# Mutations in a minibinder against a Streptomyces CBS domain-containing protein

The binder covers a surface of a Streptomyces CBS domain-containing protein that is built mostly from loops, with contributions from strands and helices. Nonpolar and aromatic side chains lie there among arginines and acidic residues.

The target sequence is: MARRPLVSARDLATPYASVTTDESANAAIRLLTEHSLPALLVVDGHGMPYAVVPVSELVRQLVPEPALDDPLRAAVLRDEPSERLAASLEEQTVGDWLPRRGFGPRCVGPDATAAQIAAVMARRRIPLVPVVEQVDDKEARMLGVVSATAVMRYLITPSDSADRR

The starting design is an 89-residue minibinder: SSEAKKERVEEVIEEIVRIAKENGKLKVSVHELLAKKFGPYNGYKAFQLLDMLDAGVDDYDDEEREELIRLMEKMSDEDLDEVLEEARR

Modelled complex:
């Protein structure tokens, strides 16, 4: 039995590209597409997590309400690139553009176990969990994020202690 | 009194959540003001708890509600009023 986790959130955390709340919505979409990211990580001016929004939810925001209710009406959507959409997104900030509710991140501390991180992912239905370290009573920093694939890789790795090094 | 302060904090929380529900989300400016008043960690935490209360997520519990109350009890009455007014804008 391990007396403490063999792998913690600090160990699993990796850098992840983010945008600030003040950046344009178009910049956020460019970031997502250029890096093929599964979710948008939004930070505030202090670098603290503000939101984690799955790409599927952001796509949902682009679909007109009638098409969301009826897949056949989606077939009449214009499928050409739209410079007007891009210009509109350039005028909106990320903070104004984001979905109306429910995507504020539930973060973990650096000592969280992979099982604890997986539970957060499952409850929040998100593919990444920010890791936040409290420096003192008023200061903190984000160490990175743990991805769903990192958690899955760890959980399915054989528990042969010879692999621990 | 400490009971009067707690009641005031609860009233402010309820009003912020009510406004957020009318507007469809908590405003970024409320987050920024909390971060300014509390610093990035406590401000981040207060905003996260308010957002979860507004969203009604299943993993929000009584301990987290009490944590939010304790954080906001640290604010002066003037700072509480400022946060509430920012939510109202």
């Amino acid at each position: 039995m391990a007396r403490r986790p063999l792998v913690s959130a600090r160990d699993l955390a990796t850098p992840y590209a983010s945008v600030t709340t003040d950046e344009s919505a178009n910049a956020a979409i460019r970031l997502l597409t250029e890096h093929s990211l599964p979710a948008l990580l939004v930070v505030d001016g202090h670098g603290m997590p503000y939101a984690v929004v799955p790409v599927s939810e952001l796509v949902r925001q682009l679909v007109p309400e009638p098409a969301l209710d009826d897949p056949l009406r989606a077939a009449v959507l214009r499928d050409e690139p739209s410079e007007r959409l891009a210009a509109s997104l350039e005028e909106q900030t990320v903070g104004d553009w984001l979905p109306r509710r429910g995507f504020g991140p539930r973060c973990v501390g650096p000592d969280a176990t992979a099982a604890q991180i997986a539970a957060v992912m499952a409850r929040r239905r998100i593919p990444l969990v920010p890791v936040v370290e409290q420096v003192d009573d008023k200061e903190a920093r984000m160490l990175g994020v743990v991805s769903a694939t990192a958690v899955m890789r760890y959980l399915i790795t054989p528990s042969d202690s010879a692999d621990r090094r | 009194s400490s009971e009067a302060k707690k009641e005031r904090v609860e009233e402010v929380i309820e009003e912020i959540v009510r406004i957020a529900k009318e507007n469809g989300k908590l405003k970024v400016s409320v987050h920024e003001l909390l971060a300014k008043k509390f610093g990035p960690y406590n401000g981040y935490k207060a905003f996260q708890l308010l957002d979860m209360l507004d969203a009604g997520v299943d993993d929000y519990d009584d301990e987290e509600r009490e944590e939010l109350i304790r954080l906001m009890e640290k604010m002066s009455d003037e700072d509480l009023d400022e946060v509430l007014e920012e939510a109202r804008r």

All structures and binding outcomes here are computed predictions, and none is an experimental measurement. Each mutant is built on the incumbent, the best design up to that point, and compared with it. Mutations always refer to the binder.

## Y44->G/F47->R

With Y44->G/F47->R, the binder is predicted to hold the target more loosely. In helix 3 of the starting design, Y44 rests against target M48 and C107, and F47 against target Y50. The mutant cannot be placed on the target with confidence, so its contacts are unknown. Loss of aromatic packing is a plausible cause, though the two mutations cannot be separated. The starting design remains the incumbent.

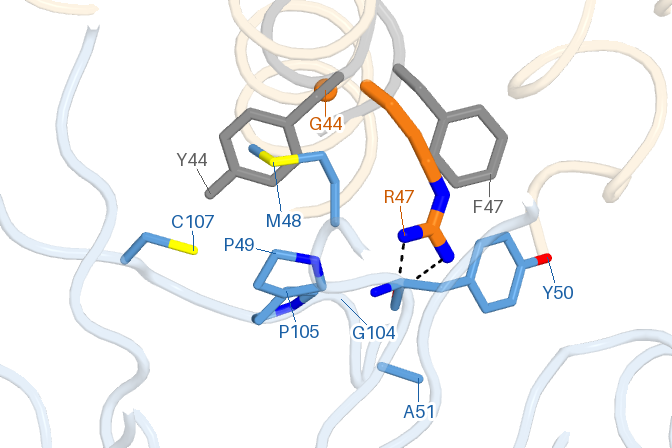
Y44->G/F47->R is shown with old side chains in gray, new ones in orange and target residues, including M48, Y50 and C107, in blue. Throughout, dashed lines are the polar contacts of just the one model drawn; the text counts only contacts that most of the models share.

## N23->K/V57->D

For N23->K/V57->D, the prediction is better binding. Binder loop residue V57 only grazes target R124, whereas D57 forms salt bridges with target R106 and R124. Binder D59 also pairs with R124. In helix 1, N23 brushes target R100, while K23 has no stable partner. Packing of binder H31 on target D44, and of binder M52 on target R106, is lost. Charge pairing with the arginines is the likelier source of the gain, and both mutations are carried forward.

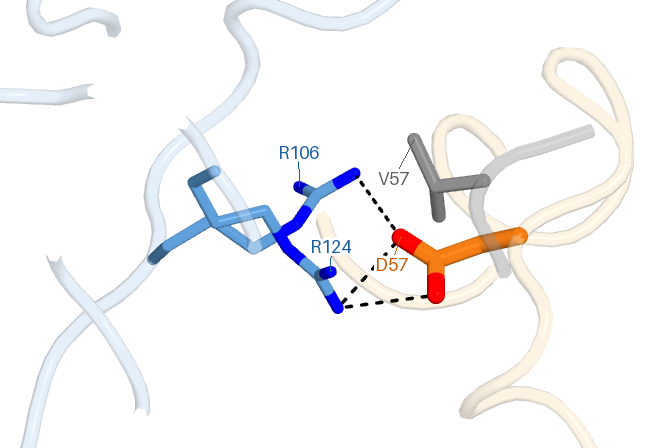
V57->D is shown with target R106 and R124.

## Y44->W

Y44->W, compared with the incumbent, is predicted to enhance affinity greatly. The tyrosine lies against target M48, P105, C107 and V132. Tryptophan exchanges P105 for target P49 and hydrogen bonds to the P49 backbone, while binder H31 regains its packing against target D44. The larger indole probably covers this nonpolar patch more fully while offering its NH to a backbone carbonyl. This mutant becomes the incumbent.

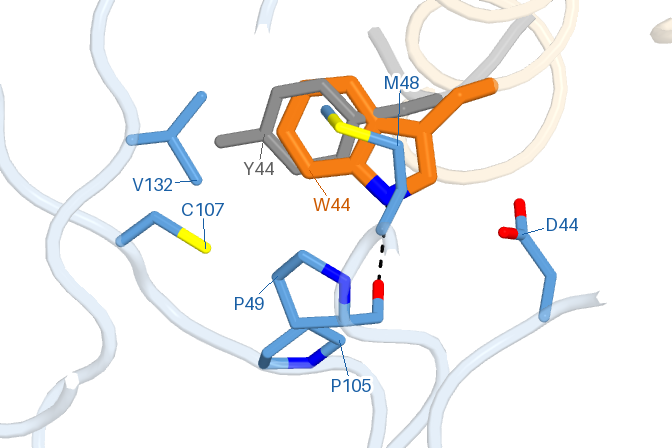
Y44->W is shown with target M48, P49, P105, C107 and V132.

## W44->H

With W44->H, modelled binding is far looser. Histidine keeps the hydrogen bond to the target P49 backbone and meets M48, P49 and P105, but no longer reaches C107 or V132. Binder Y41 also loses its packing against target K138 and E139. The hydrogen bond thus appears insufficient without a large nonpolar ring, and W44 stays.

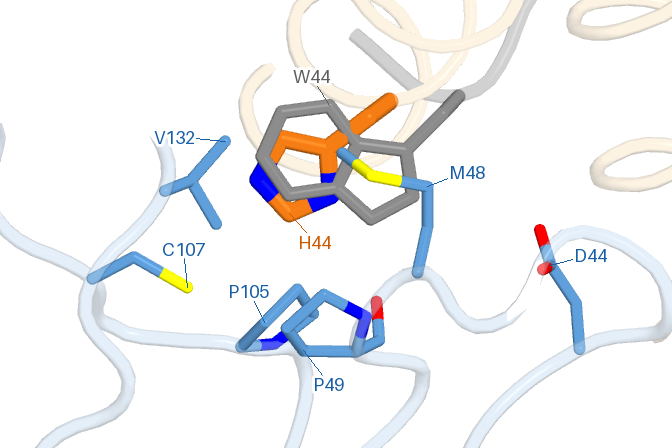
W44->H is shown with target M48, P49, P105, C107 and V132.

## H31->V/W44->Y

The computed verdict on H31->V/W44->Y is far worse. In helix 2, H31 hydrogen bonds to target D44 and lies against D44 and Y50, while valine retains only Y50. Tyrosine at binder position 44 gives up the packing and hydrogen bond with target P49. Undoing the earlier tryptophan gain could explain the whole decline, so the cost of H31->V is uncertain. Neither mutation is kept.

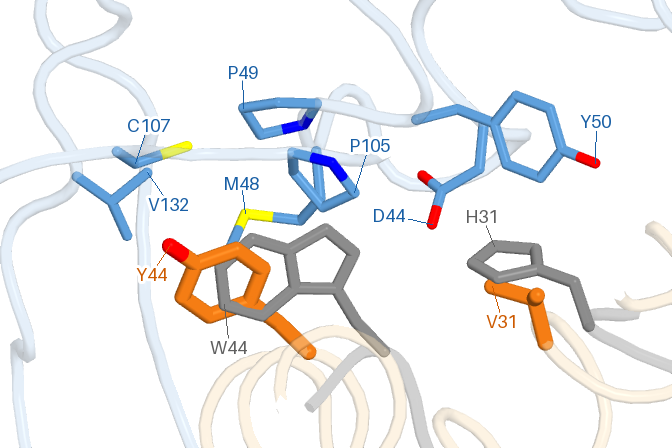
H31->V/W44->Y is shown with target D44, M48, P49, Y50 and C107.

## V28->H

V28->H is predicted to reduce affinity relative to the incumbent. V28, in helix 2, nestles against target T21, Y50 and G95. Histidine keeps these neighbours and adds a hydrogen bond to T21, which may not repay the cost of fitting a larger, polar ring into the site. Valine is retained.

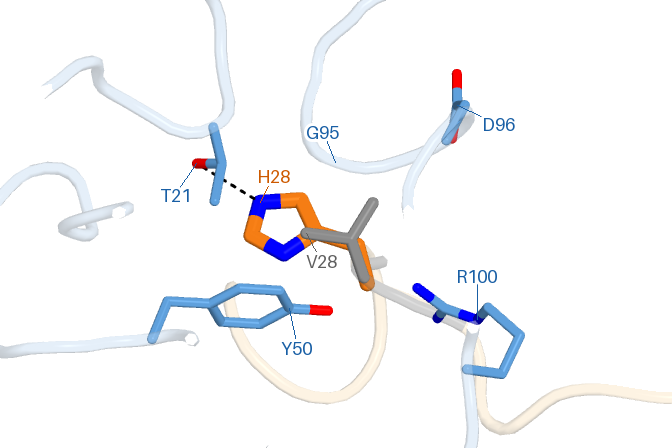
V28->H is shown with target T21, Y50 and G95.

## A20->D/K25->I

A binder carrying A20->D/K25->I is expected to bind much more loosely. In helix 1, D20 turns alanine's glancing contact with target R101 into a salt bridge. In the following loop, K25 hydrogen bonds to the backbone of target G95 and D96, whereas I25 merely skims target R100. Losing those bonds probably outweighs the new ion pair, although neither mutation is tested alone. Both are dropped.

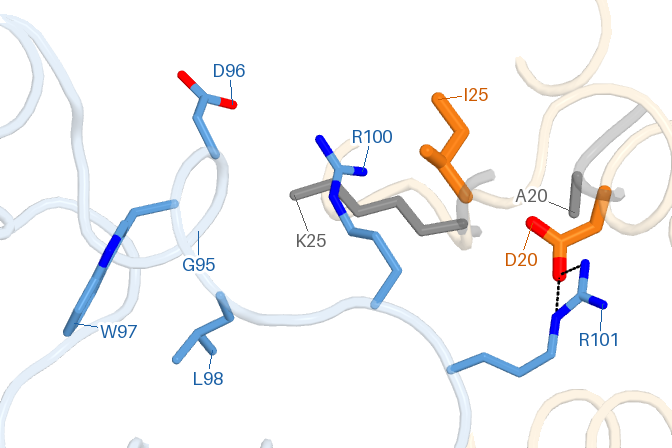
A20->D/K25->I is shown with target G95, D96, R100 and R101.

## A35->G

For A35->G, the prediction is no appreciable difference. A35, in helix 2, lightly touches target H46, and glycine makes no persistent contact. The methyl group seems to contribute little, and the incumbent stands.

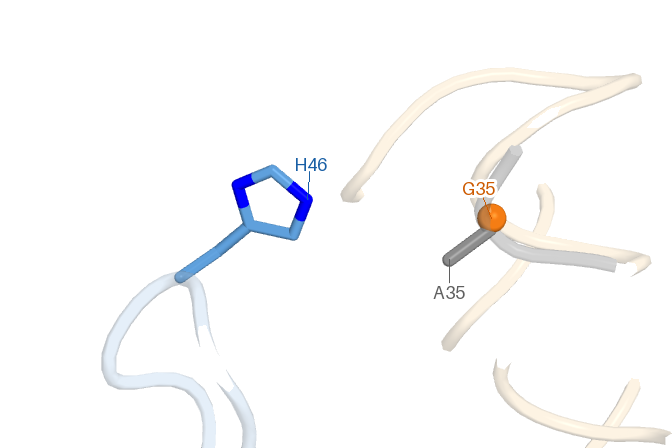
A35->G is shown with target H46.

## D54->E

D54->E is predicted to leave affinity about where it is. D54, in helix 3, lies against target R101 and forms a salt bridge with it, while the longer glutamate only brushes target R100. That bridge may be worth little, as is common for ion pairs open to water. The mutation is not adopted.

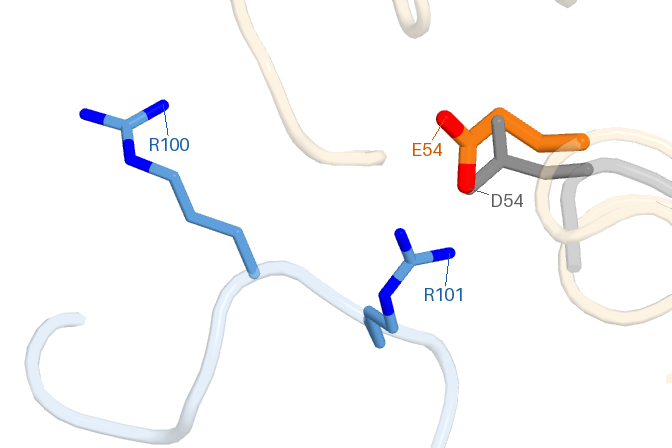
D54->E is shown with target R100 and R101.

## D51->T

D51->T comes out far worse in the prediction. In the incumbent, this helix 3 aspartate makes only faint contact with target R101, G102 and G104, and threonine remains just within reach of G104. Binder M52 and D54 even gain contacts, so the contacts do not explain the loss. A negative charge may matter beside this arginine-bearing target loop. D51 stays.

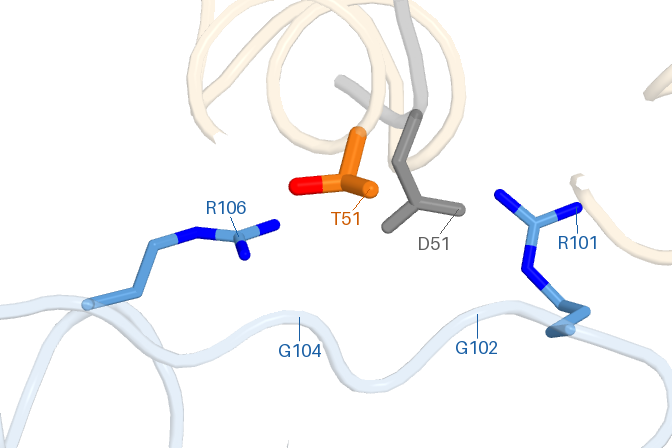
D51->T is shown with target R101, G102, G104 and R106.

## V28->F

With V28->F, predicted binding is looser. Phenylalanine keeps valine's contact with target Y50 but loses T21 and G95, and binder K25 loses its hydrogen bond to the target D96 backbone. Together with the histidine result, this suggests a site too tight for a ring. V28 remains.

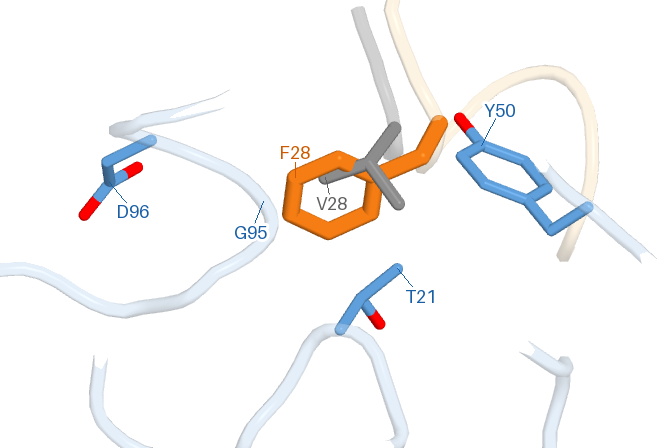
V28->F is shown with target T21, Y50, G95 and D96.

## K23->N

K23->N, compared with the incumbent, is predicted to roughly preserve affinity. Neither side chain engages the target consistently from this helix 1 position. Because this reversion is neutral, the earlier gain from N23->K/V57->D most likely belongs to D57. The incumbent keeps K23.

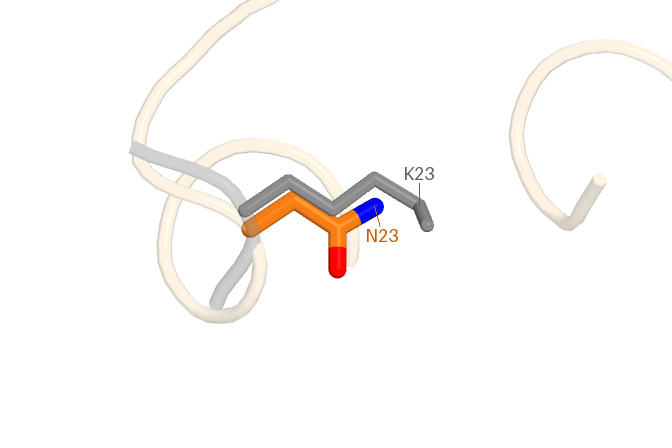
K23->N is shown, with no target residue near enough to draw.

## P40->Y

With P40->Y, the binder is modelled as binding far more weakly. P40, in the loop before helix 3, rests against target H46. Tyrosine keeps that contact, hydrogen bonds to H46 and makes a backbone-to-backbone hydrogen bond with target K138. These additions do not account for the outcome. Proline's rigidity may help position the start of helix 3, and P40 is retained.

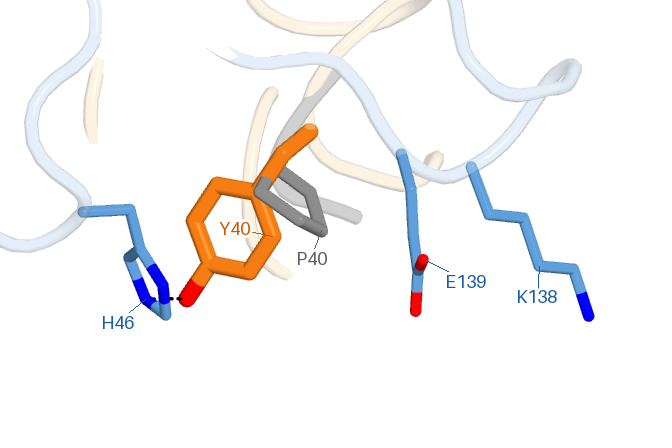
P40->Y is shown with target H46, K138 and E139.

## G24->Q

The computed result for G24->Q is essentially no change. Binder loop residue G24 grazes target R100 and R101, and glutamine is similarly marginal against target P99 and R101. The position appears peripheral, and glycine stays.

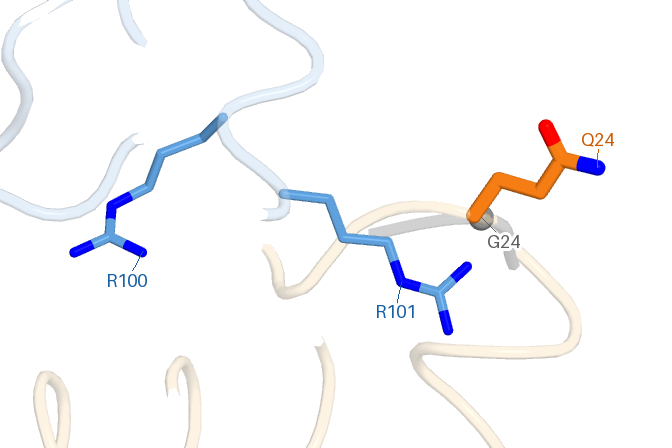
G24->Q is shown with target R100 and R101.

## W44->Y/M52->N

W44->Y/M52->N is predicted to reduce affinity sharply. Tyrosine contacts target M48 and C107 but lacks tryptophan's hold on P49 and V132. In helix 3, M52 skims target R106, and N52 skims R106 and R124. Binder Y41 shifts from target K138 and E139 toward V132, and binder D54 loses its salt bridge. As in the other replacements of W44, removing the indole is the probable cause. Neither mutation is kept.

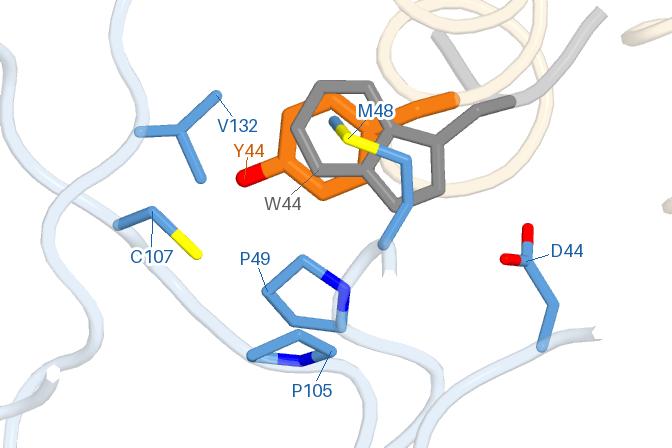
W44->Y is shown with target M48, P49, C107 and V132.

## A35->V

With A35->V, the binder is predicted to bind more tightly. Alanine just reaches target H46, while valine lightly touches both target D44 and H46. Such faint contacts explain little, but the larger side chain may fill spare room at the edge of the interface. V35 joins the incumbent.

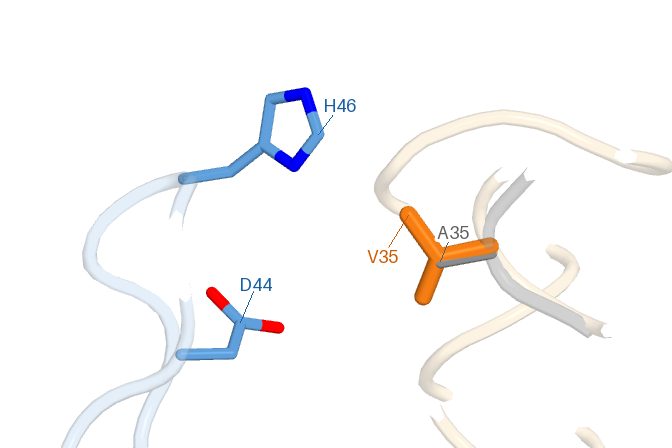
A35->V is shown with target D44 and H46.

## G24->E

G24->E makes no clear difference to the prediction. Glycine and glutamate both brush target R101, and no salt bridge forms. Binder Y41 trades a hydrogen bond with target Q134 for a backbone one with target K138. Merely placing an acid near an arginine seems insufficient, and the incumbent is unchanged.

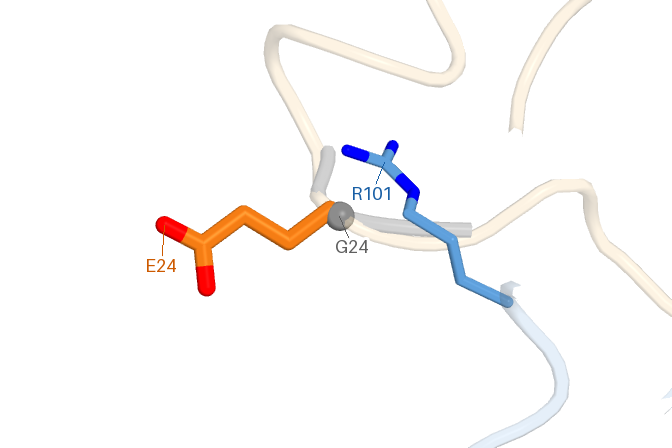
G24->E is shown with target R101.

## V9->I/E10->I

V9->I/E10->I is predicted to give about the same affinity as the incumbent. These helix 1 positions have no lasting contact with the target before or after mutation, which probably explains their tolerance. Neither mutation is carried forward.

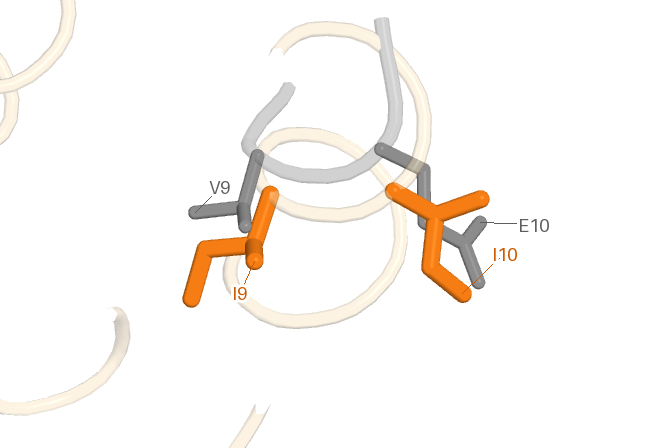
V9->I/E10->I is shown, with no target residue near enough to draw.

## The final design

The best design overall carries N23->K/A35->V/Y44->W/V57->D. It is predicted to bind far better than the starting design, and its interface is modelled with confidence.

Its sequence is: SSEAKKERVEEVIEEIVRIAKEKGKLKVSVHELLVKKFGPYNGWKAFQLLDMLDAGDDDYDDEEREELIRLMEKMSDEDLDEVLEEARR

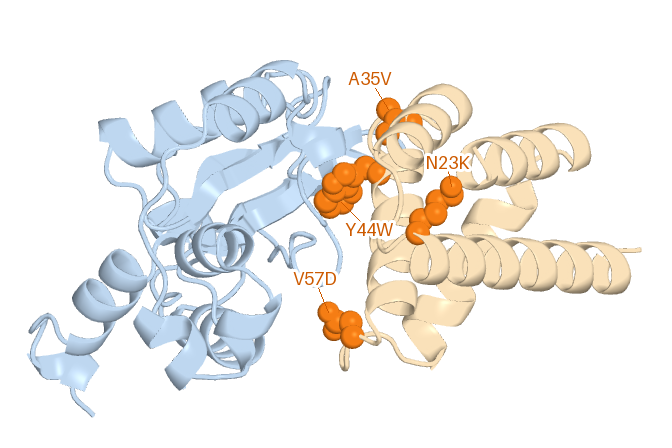
The whole final complex is shown with the target in pale blue, the binder in pale orange and side chains that differ from the start as orange spheres.

## What this target wants from a binder

The predictions most clearly favor tryptophan at binder position 44, where it covers target M48, P49, C107 and V132 and hydrogen bonds to the P49 backbone. Tyrosine and histidine each supply only part of this. Compact nonpolar side chains suit helix 2, with valine at position 28 against target T21, Y50 and G95, and at position 35 beside target D44 and H46. Binder H31, Y41 and F47 add ring packing in the model, though their separate contributions are untested.

Around this core, the predictions favor binder aspartates facing target arginines. In the final model, D57 pairs with R124, D51 with R100 and the untested D59 with R123. They also favor keeping binder P40 and probably K25, whose final hydrogen bonds are to the backbone of target D96 and L98. Binder positions 9, 10, 23, 24 and 54 tolerate the substitutions tried.

The changes to avoid are a smaller side chain at binder position 44, a ring at 28, threonine at 51 and tyrosine at 40. An extra hydrogen bond or salt bridge does not by itself improve predicted binding, and appears useful only when the surrounding fit is preserved.